Fitting a helical minibinder to a halobacterial dCTP deaminase

This site on deoxycytidine triphosphate deaminase from Halobacteria posed a problem of mixed chemistry. Acidic and amide side chains lay among aromatic and aliphatic ones, spread over strands and loops. A binder had to cover the nonpolar surfaces while giving any polar group it buried a partner to replace water.

The target sequence: MLLETVSWTEMSATNPLAEVVDNLVYEPVQVHEHGIDLTVSAVYEVAGPGRLDFGGDELEDADLEPVATELRNPDDEYGWWDLEGGQYVLQHNEFLTDPAEPIRLQPRNELLARGGSHPSLMVASHLPLIPLSVADGGLRLKENARVSTLVSPPDGSSQHGSAHPPDS

The starting design, a minibinder of 63 residues: MLSAAQYETQYRNLRGSLRRAVRWYKKHGDEDKFIRKVRRISAHYSEFGAEDVAELLEFFFGQ

Predicted structure:
């Protein structure tokens, strides 16, 4: 919100991961030197079991039921999930566009500090639905909150020790 | 097996995604990139047809 009163140049948002992540909510806040923050679009409860087998021929999705949001004020554009402690499933707004290498996805420190967590994992062709754990004290989570980060690889990927702005 | 609640959740996500794409286009003016954004959103929310997407786009452009 405050960032909309500050003039930004599009040239200041330089992270190669931005080329493989689409449907950002607000790029100037989400894109950083060290990664891209991802946002929550839905939270689900698990209402029935899925099925996981060895070969993949007997896979079955779990039954997921969306948790409703509540507007704090009637005129607000976005609501909040008021989550009791428990296990949930998290869906992101953003899409991956088939990155060349797997990317590390991890929870944001701000989520962890407030009693929410989800696994760190390597993601590639698609962002999966991921488990979200909420501590016994609960968690109030706003629509489009930045909950995860796709982490840029260290600059050590340059074999010549130089910064590599465009890859030619 | 989408429930009614799941279907409505995905529709809300489609609507929000298209609203943001239109806001992005109004700010940046890059039509080719906008078309790509819309195509990706539409492909992702495959539960909905082209007419749903077109109706939402018309609403956000025309108010």
């Amino acid at each position: 919100m405050l960032l909309e009163t500050v003039s930004w140049t599009e040239m200041s948002a330089t992270n190669p991961l931005a080329e493989v992540v689409d449907n950002l909510v607000y790029e100037p806040v989400q894109v950083h030197e060290h990664g891209i923050d991802l946002t929550v679009s839905a939270v689900y409860e698990v209402a029935g079991p899925g099925r996981l087998d060895f070969g993949g021929d007997e896979l079955e999705d779990a039954d997921l039921e969306p948790v409703a949001t509540e507007l704090r004020n009637p005129d607000d554009e976005y609501g909040w999930w008021d989550l009791e402690g428990g296990q949930y499933v998290l869906q992101h707004n953003e899409f991956l566009t088939d990155p060349a290498e797997p990317i590390r996805l991890q929870p944001r420190n701000e989520l962890l500090a407030r009693g929410g967590s989800h696994p760190s994992l390597m993601v590639a062709s698609h962002l999966p639905l991921i488990p979200l754990s909420v501590a016994d004290g609960g968690l109030r989570l706003k629509e489009n909150a930045r909950v995860s980060t796709l982490v840029s690889p260290p600059d050590g990927s340059s074999q010549h020790g130089s910064a590599h702005p465009p890859d030619s | 097996m989408l429930s009614a609640a799941q279907y409505e959740t995905q529709y809300r996500n489609l609507r929000g995604s298209l609203r943001r794409a239109v806001r992005w286009y109004k700010k940046h003016g890059d039509e080719d990139k906008f078309i790509r954004k819309v195509r990706r959103i539409s492909a992702h929310y495959s539960e909905f047809g082209a007419e749903d997407v077109a109706e939402l786009l018309e609403f956000f452009f025309g108010q």

All structures and binding effects here were computed, and only experiments could confirm them.

The starting design, which served as the first lead, met the target mainly through two helices. Helix 1 ran from the target's L64 and P66 past Y44 and Q91 to N23 and N93, with arginines reaching out to E143 and E77. Helix 2 and the following loop faced the target's D22, F95 and T97. Each trial altered the current lead and was compared with it.

Trial 1 made H44→V in binder helix 2, and computed binding went down sharply. The histidine had rested against the target's F95, whereas the variant could not be placed reliably. A short, branched valine probably could not replace that ring-to-ring contact.

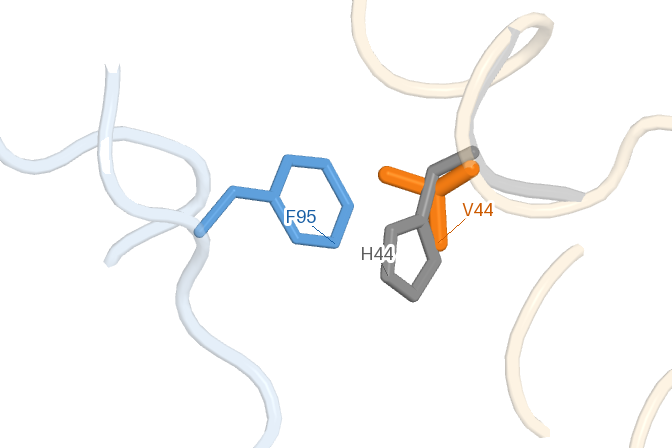
H44→V near target F95, with the variant overlaid on the earlier pose; in close-ups, old side chains are gray, new ones orange and target residues blue. In every panel, a dashed line is a polar contact in that particular model; the text goes by what most predictions agree on, which may be fewer bonds.

In trial 2, R19→N in helix 1 gave what was expected to be a much weaker binder. The arginine had formed a salt bridge with the target's E77, and asparagine made no lasting contact. Both length and positive charge were gone, and either could have mattered.

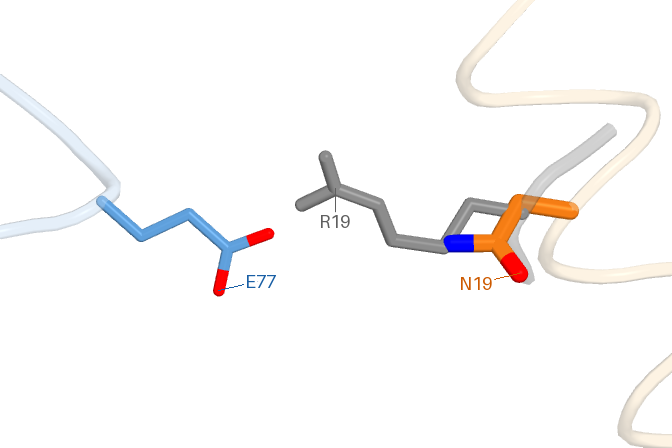
R19→N beside target E77.

Trial 3 introduced N13→L, midway along helix 1, and was predicted to stabilize the complex. Asparagine had only grazed the target's S41, A42 and Q91, while leucine settled against S41. Leucine likely filled the space better, without an unpaired amide, and it also favors helices. This variant became the current lead.

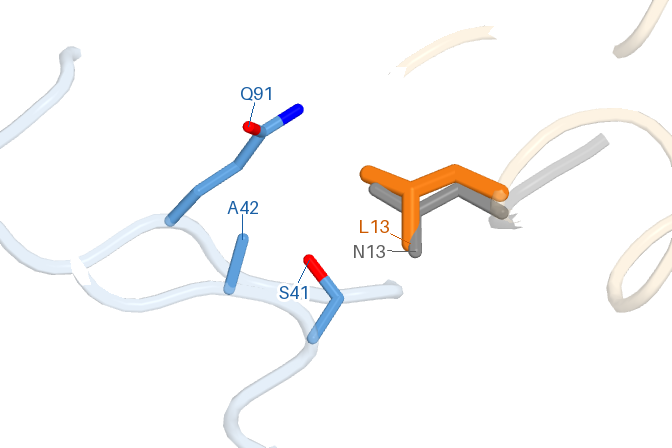
N13→L with target S41, A42 and Q91.

The pair Q6→F/R20→K, both in helix 1, ranked lower in trial 4. Phenylalanine lay against the target's Y44 and L64, giving up glutamine's hydrogen bond to the L64 backbone. Lysine hydrogen-bonded to target N23 and L24, whereas arginine had covered V25 and bonded to N93. Binder T9 also left P66, and both salt bridges to E77 disappeared, losses that may have outweighed the new contacts.

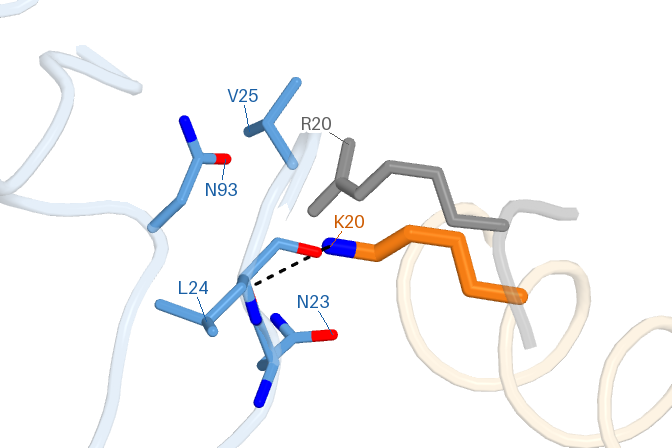
R20→K with target N23, L24, V25 and N93.

Trial 5 combined R20→F/R40→W, one in each interface helix, and was far inferior by the score. No dependable pose emerged. Aromatic rings could offer neither R20's hydrogen bond to target N93 nor R40's salt bridge to target D22, though the harm could not be assigned to either alone.

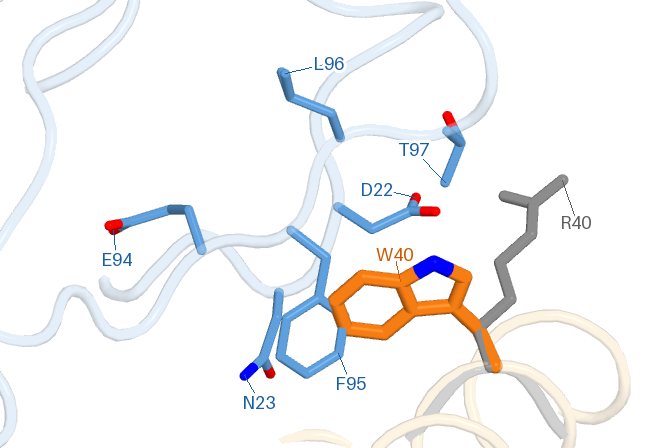
R40→W overlaid on the earlier pose, near target D22, N23 and E94 through T97.

With R40→H/Y45→M in trial 6, computed binding fell steeply. Histidine touched the target's F95 and T97 but lost the salt bridge to D22. Methionine, in the loop after helix 2, did not keep tyrosine's contact with F95. Binder L13 also came away from target S41, suggesting a disturbance beyond the altered positions.

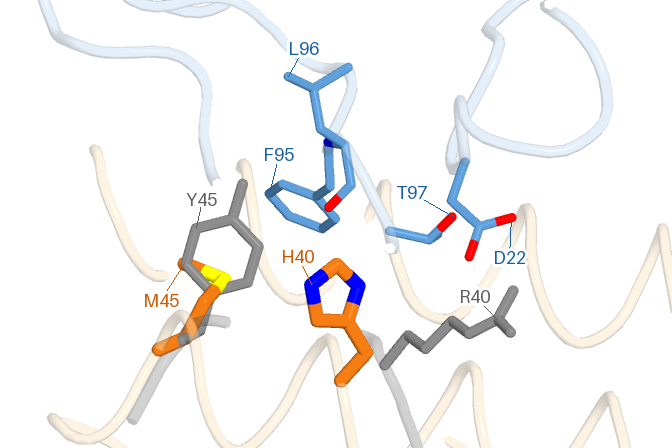
R40→H/Y45→M with target D22, F95, L96 and T97.

Trial 7 tested Y45→I alone, and it ranked far lower. Isoleucine still touched the target's F95, but binder L13 again lost S41. Nonpolar contact was apparently not enough here, and tyrosine's broad ring may have helped seat the whole binder.

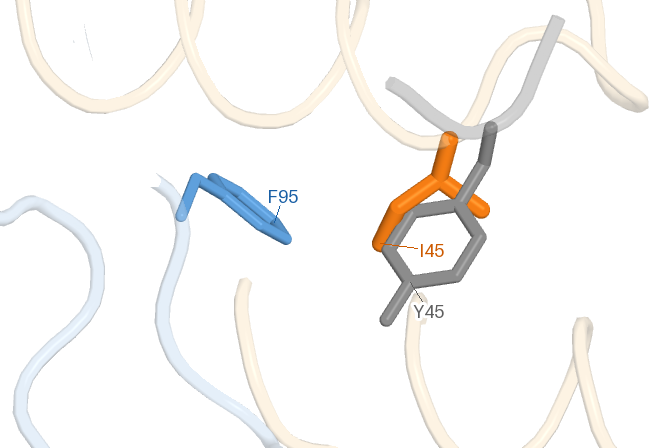
Y45→I beside target F95.

In trial 8, Q6→V/L13→M left computed binding essentially unchanged. Valine exchanged the hydrogen bond to the target's L64 backbone for contact with P66, and methionine reached Q91 as well as S41. Meanwhile binder T9, R40 and I41 lost contact with target P66, T97 and F95, respectively. Gains and losses may have cancelled, and the current lead stayed.

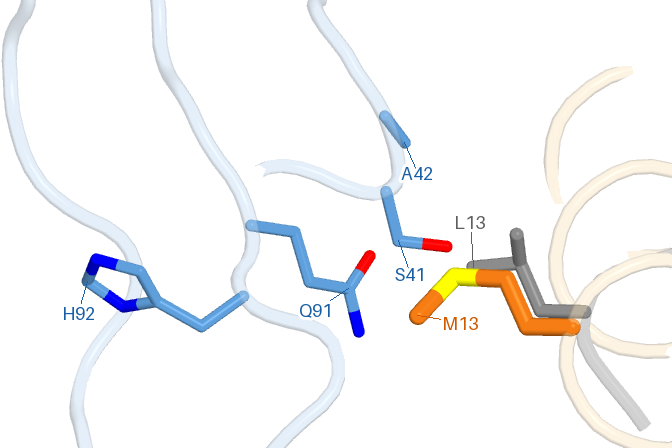
L13→M with target S41, A42, Q91 and H92.

Trial 9, S17→Y/Y45→I, was predicted to destabilize the complex severely. The small serine in helix 1 had hydrogen-bonded to target N23, and the variant had no trustworthy pose. Since Y45→I had already been very costly alone, this said little about position 17.

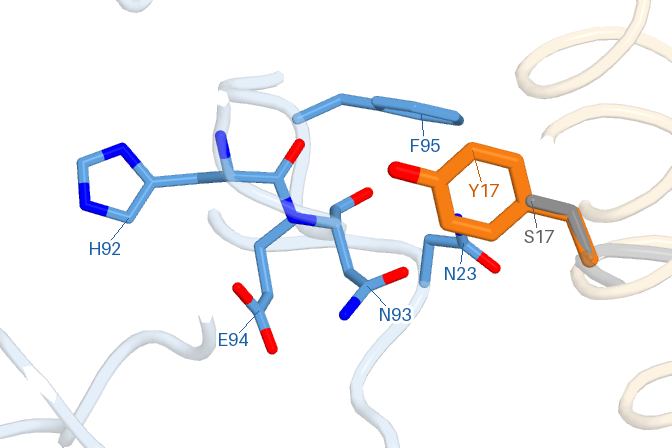
S17→Y overlaid on the earlier pose, near target N23 and H92 through F95.

Trial 10 paired L13→I/S17→Y and was also expected to bind far more weakly. Again the binding mode was uncertain. Tyrosine may have been too bulky for serine's place beside target N23, although isoleucine, branching closer to the backbone than leucine, could also have fitted poorly against S41.

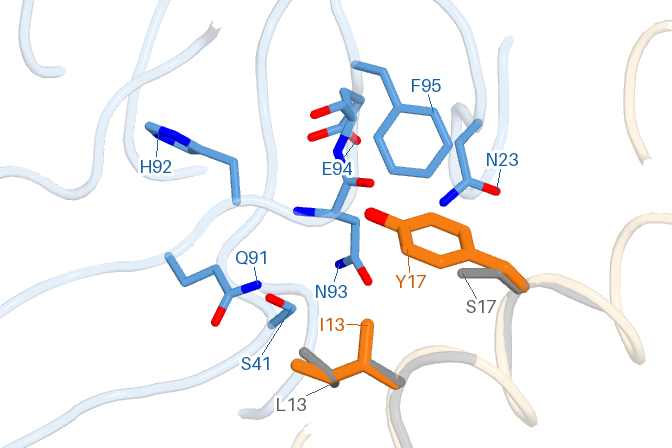
L13→I/S17→Y overlaid on the earlier pose, near target N23, S41 and Q91 through F95.

For L13→H/R19→I in trial 11, computed binding dropped heavily. No pose was reliable enough to interpret. Isoleucine could not form a salt bridge with target E77, and trial 2 had shown how sensitive position 19 was, so histidine's own effect remained unknown.

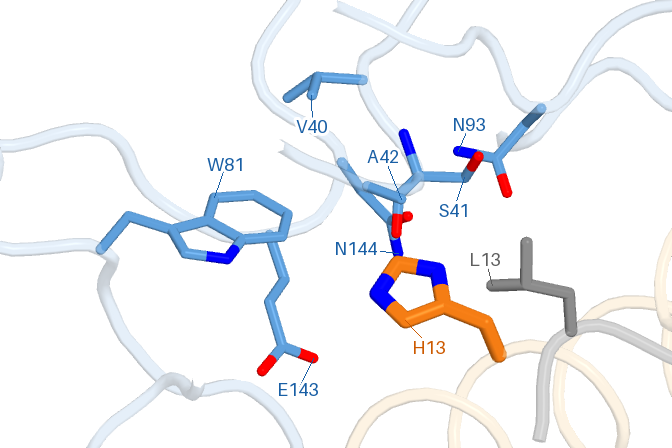
L13→H with surrounding target residues, including S41, A42, N93 and E143.

Trial 12 made Q10→L/L13→N in helix 1 and ranked much lower. Glutamine's hydrogen bonds to the target's Y44 and Q91 gave way to leucine contact with P66, while the restored asparagine bonded to the S41 backbone. The binder shifted, bringing its L2 onto target P66 and its T9 to target T69. The drop exceeded the gain from N13→L, which suggested that Q10 helped hold the helix in register.

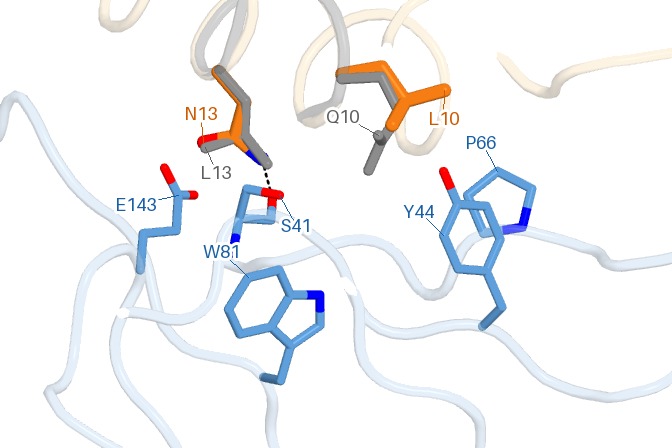
Q10→L/L13→N with target S41, Y44, P66, W81 and E143, the old binder overlaid on the new pose.

A50→P in helix 3 made no appreciable difference to the score in trial 13. Neither residue steadily contacted the target, although binder R19 now lay more fully against target E77. Proline often disrupts helices but seemed tolerated here. The substitution was not kept.

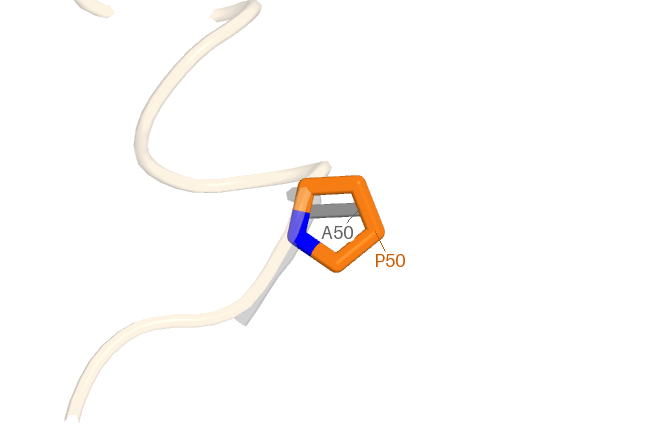
A50→P, with no target residue close enough to draw.

Trial 14 brought together Q6→V/R39→S, and computed binding went up. Valine packed against the target's L64 instead of hydrogen-bonding to its backbone, and binder T9 left target P66. Position 39, in helix 2, made no steady target contact before or after. A compact nonpolar group plausibly suited L64, but Q6→V had brought no net gain alongside L13→M, so the credit stayed with the pair. Both substitutions entered the current lead.

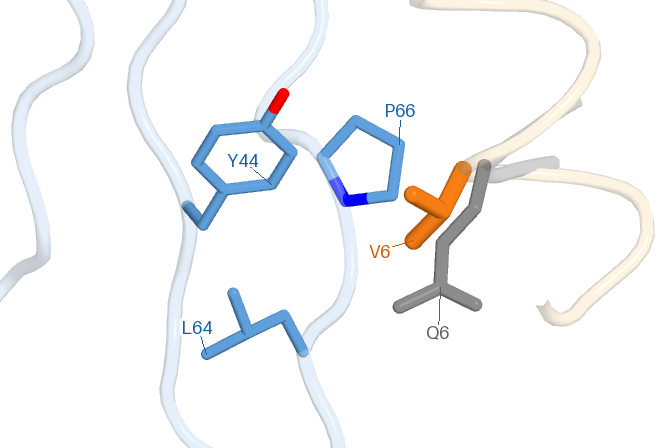
Q6→V with target Y44, L64 and P66.

In trial 15, Q10→K/L13→Q proved far inferior by the score. Lysine kept a hydrogen bond to target Y44 but not Q91, and glutamine lay against S41 and bonded to its backbone. The pose shifted, moving binder V6 from target L64 to P66 and A68. As in trial 12, replacing Q10 while making position 13 polar appeared to unseat helix 1.

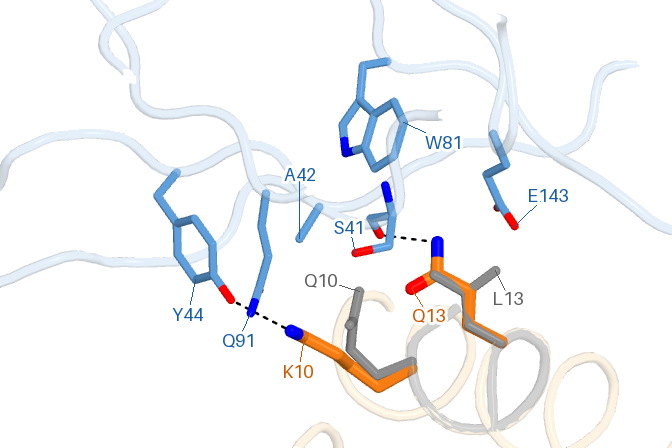
Q10→K/L13→Q with nearby target residues, including S41, Y44 and Q91, the old binder overlaid on the new pose.

Trial 16 tried V6→P, which was predicted to destabilize the complex. Proline touched the target's Y44 and P66 as well as L64, while binder A5 moved from P66 to Y44. The broader contact did not explain the decline. Proline lacks a backbone NH and may have distorted the start of helix 1.

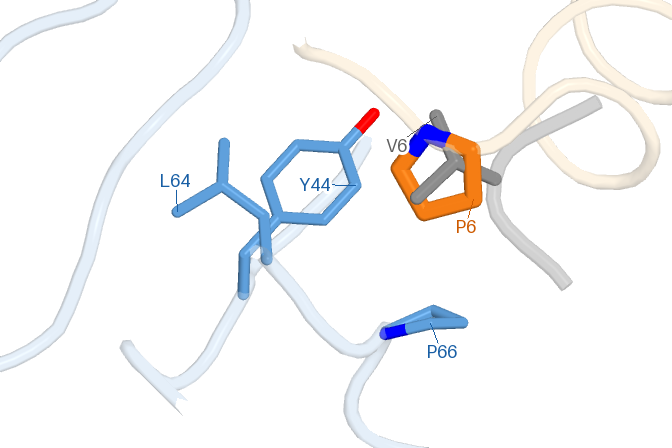
V6→P with target Y44, L64 and P66.

With A5→S in trial 17, the design ranked about level with the current lead. Serine kept the contact with target P66 and added a hydrogen bond to E65. Such a bond near the interface edge probably gained little over bonding to water, and alanine was retained.

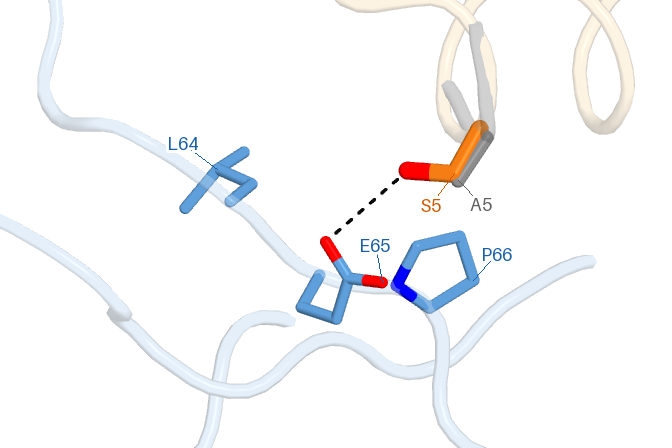
A5→S with target L64, E65 and P66.

The best design overall was therefore the one from trial 14, carrying Q6→V/N13→L/R39→S. It ranked far above the starting design, and its interface was predicted with confidence.

Its sequence: MLSAAVYETQYRLLRGSLRRAVRWYKKHGDEDKFIRKVSRISAHYSEFGAEDVAELLEFFFGQ

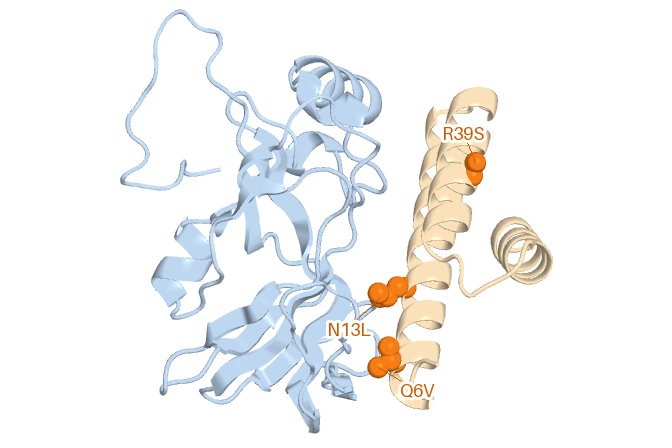
The final complex, with the target pale blue, the binder pale orange and side chains that differ from the start shown as orange spheres.

The predictions favored a binder that covered the target's F95 with rings, H44 and Y45, supported by I41. They favored arginine at binder position 19, joining R23 opposite target E77. Arginines at 20 and 40, facing target N93 and D22, also appeared worth keeping, though they were changed only in pairs. The salt bridge from binder R12 to target E143 persisted but was never tested.

Along helix 1, the favored pattern was leucine at 13 against target S41, glutamine at 10 bonding to Y44 and Q91, and probably a small serine at 17 beside N23. Valine at 6 suited target L64, at least together with S39, and position 5 accepted alanine or serine. The predictions argued against replacing the rings around F95 with aliphatic groups, removing charges opposite the acidic loops, or putting proline at position 6. Extra contacts offered no predicted benefit when they came with a displaced helix.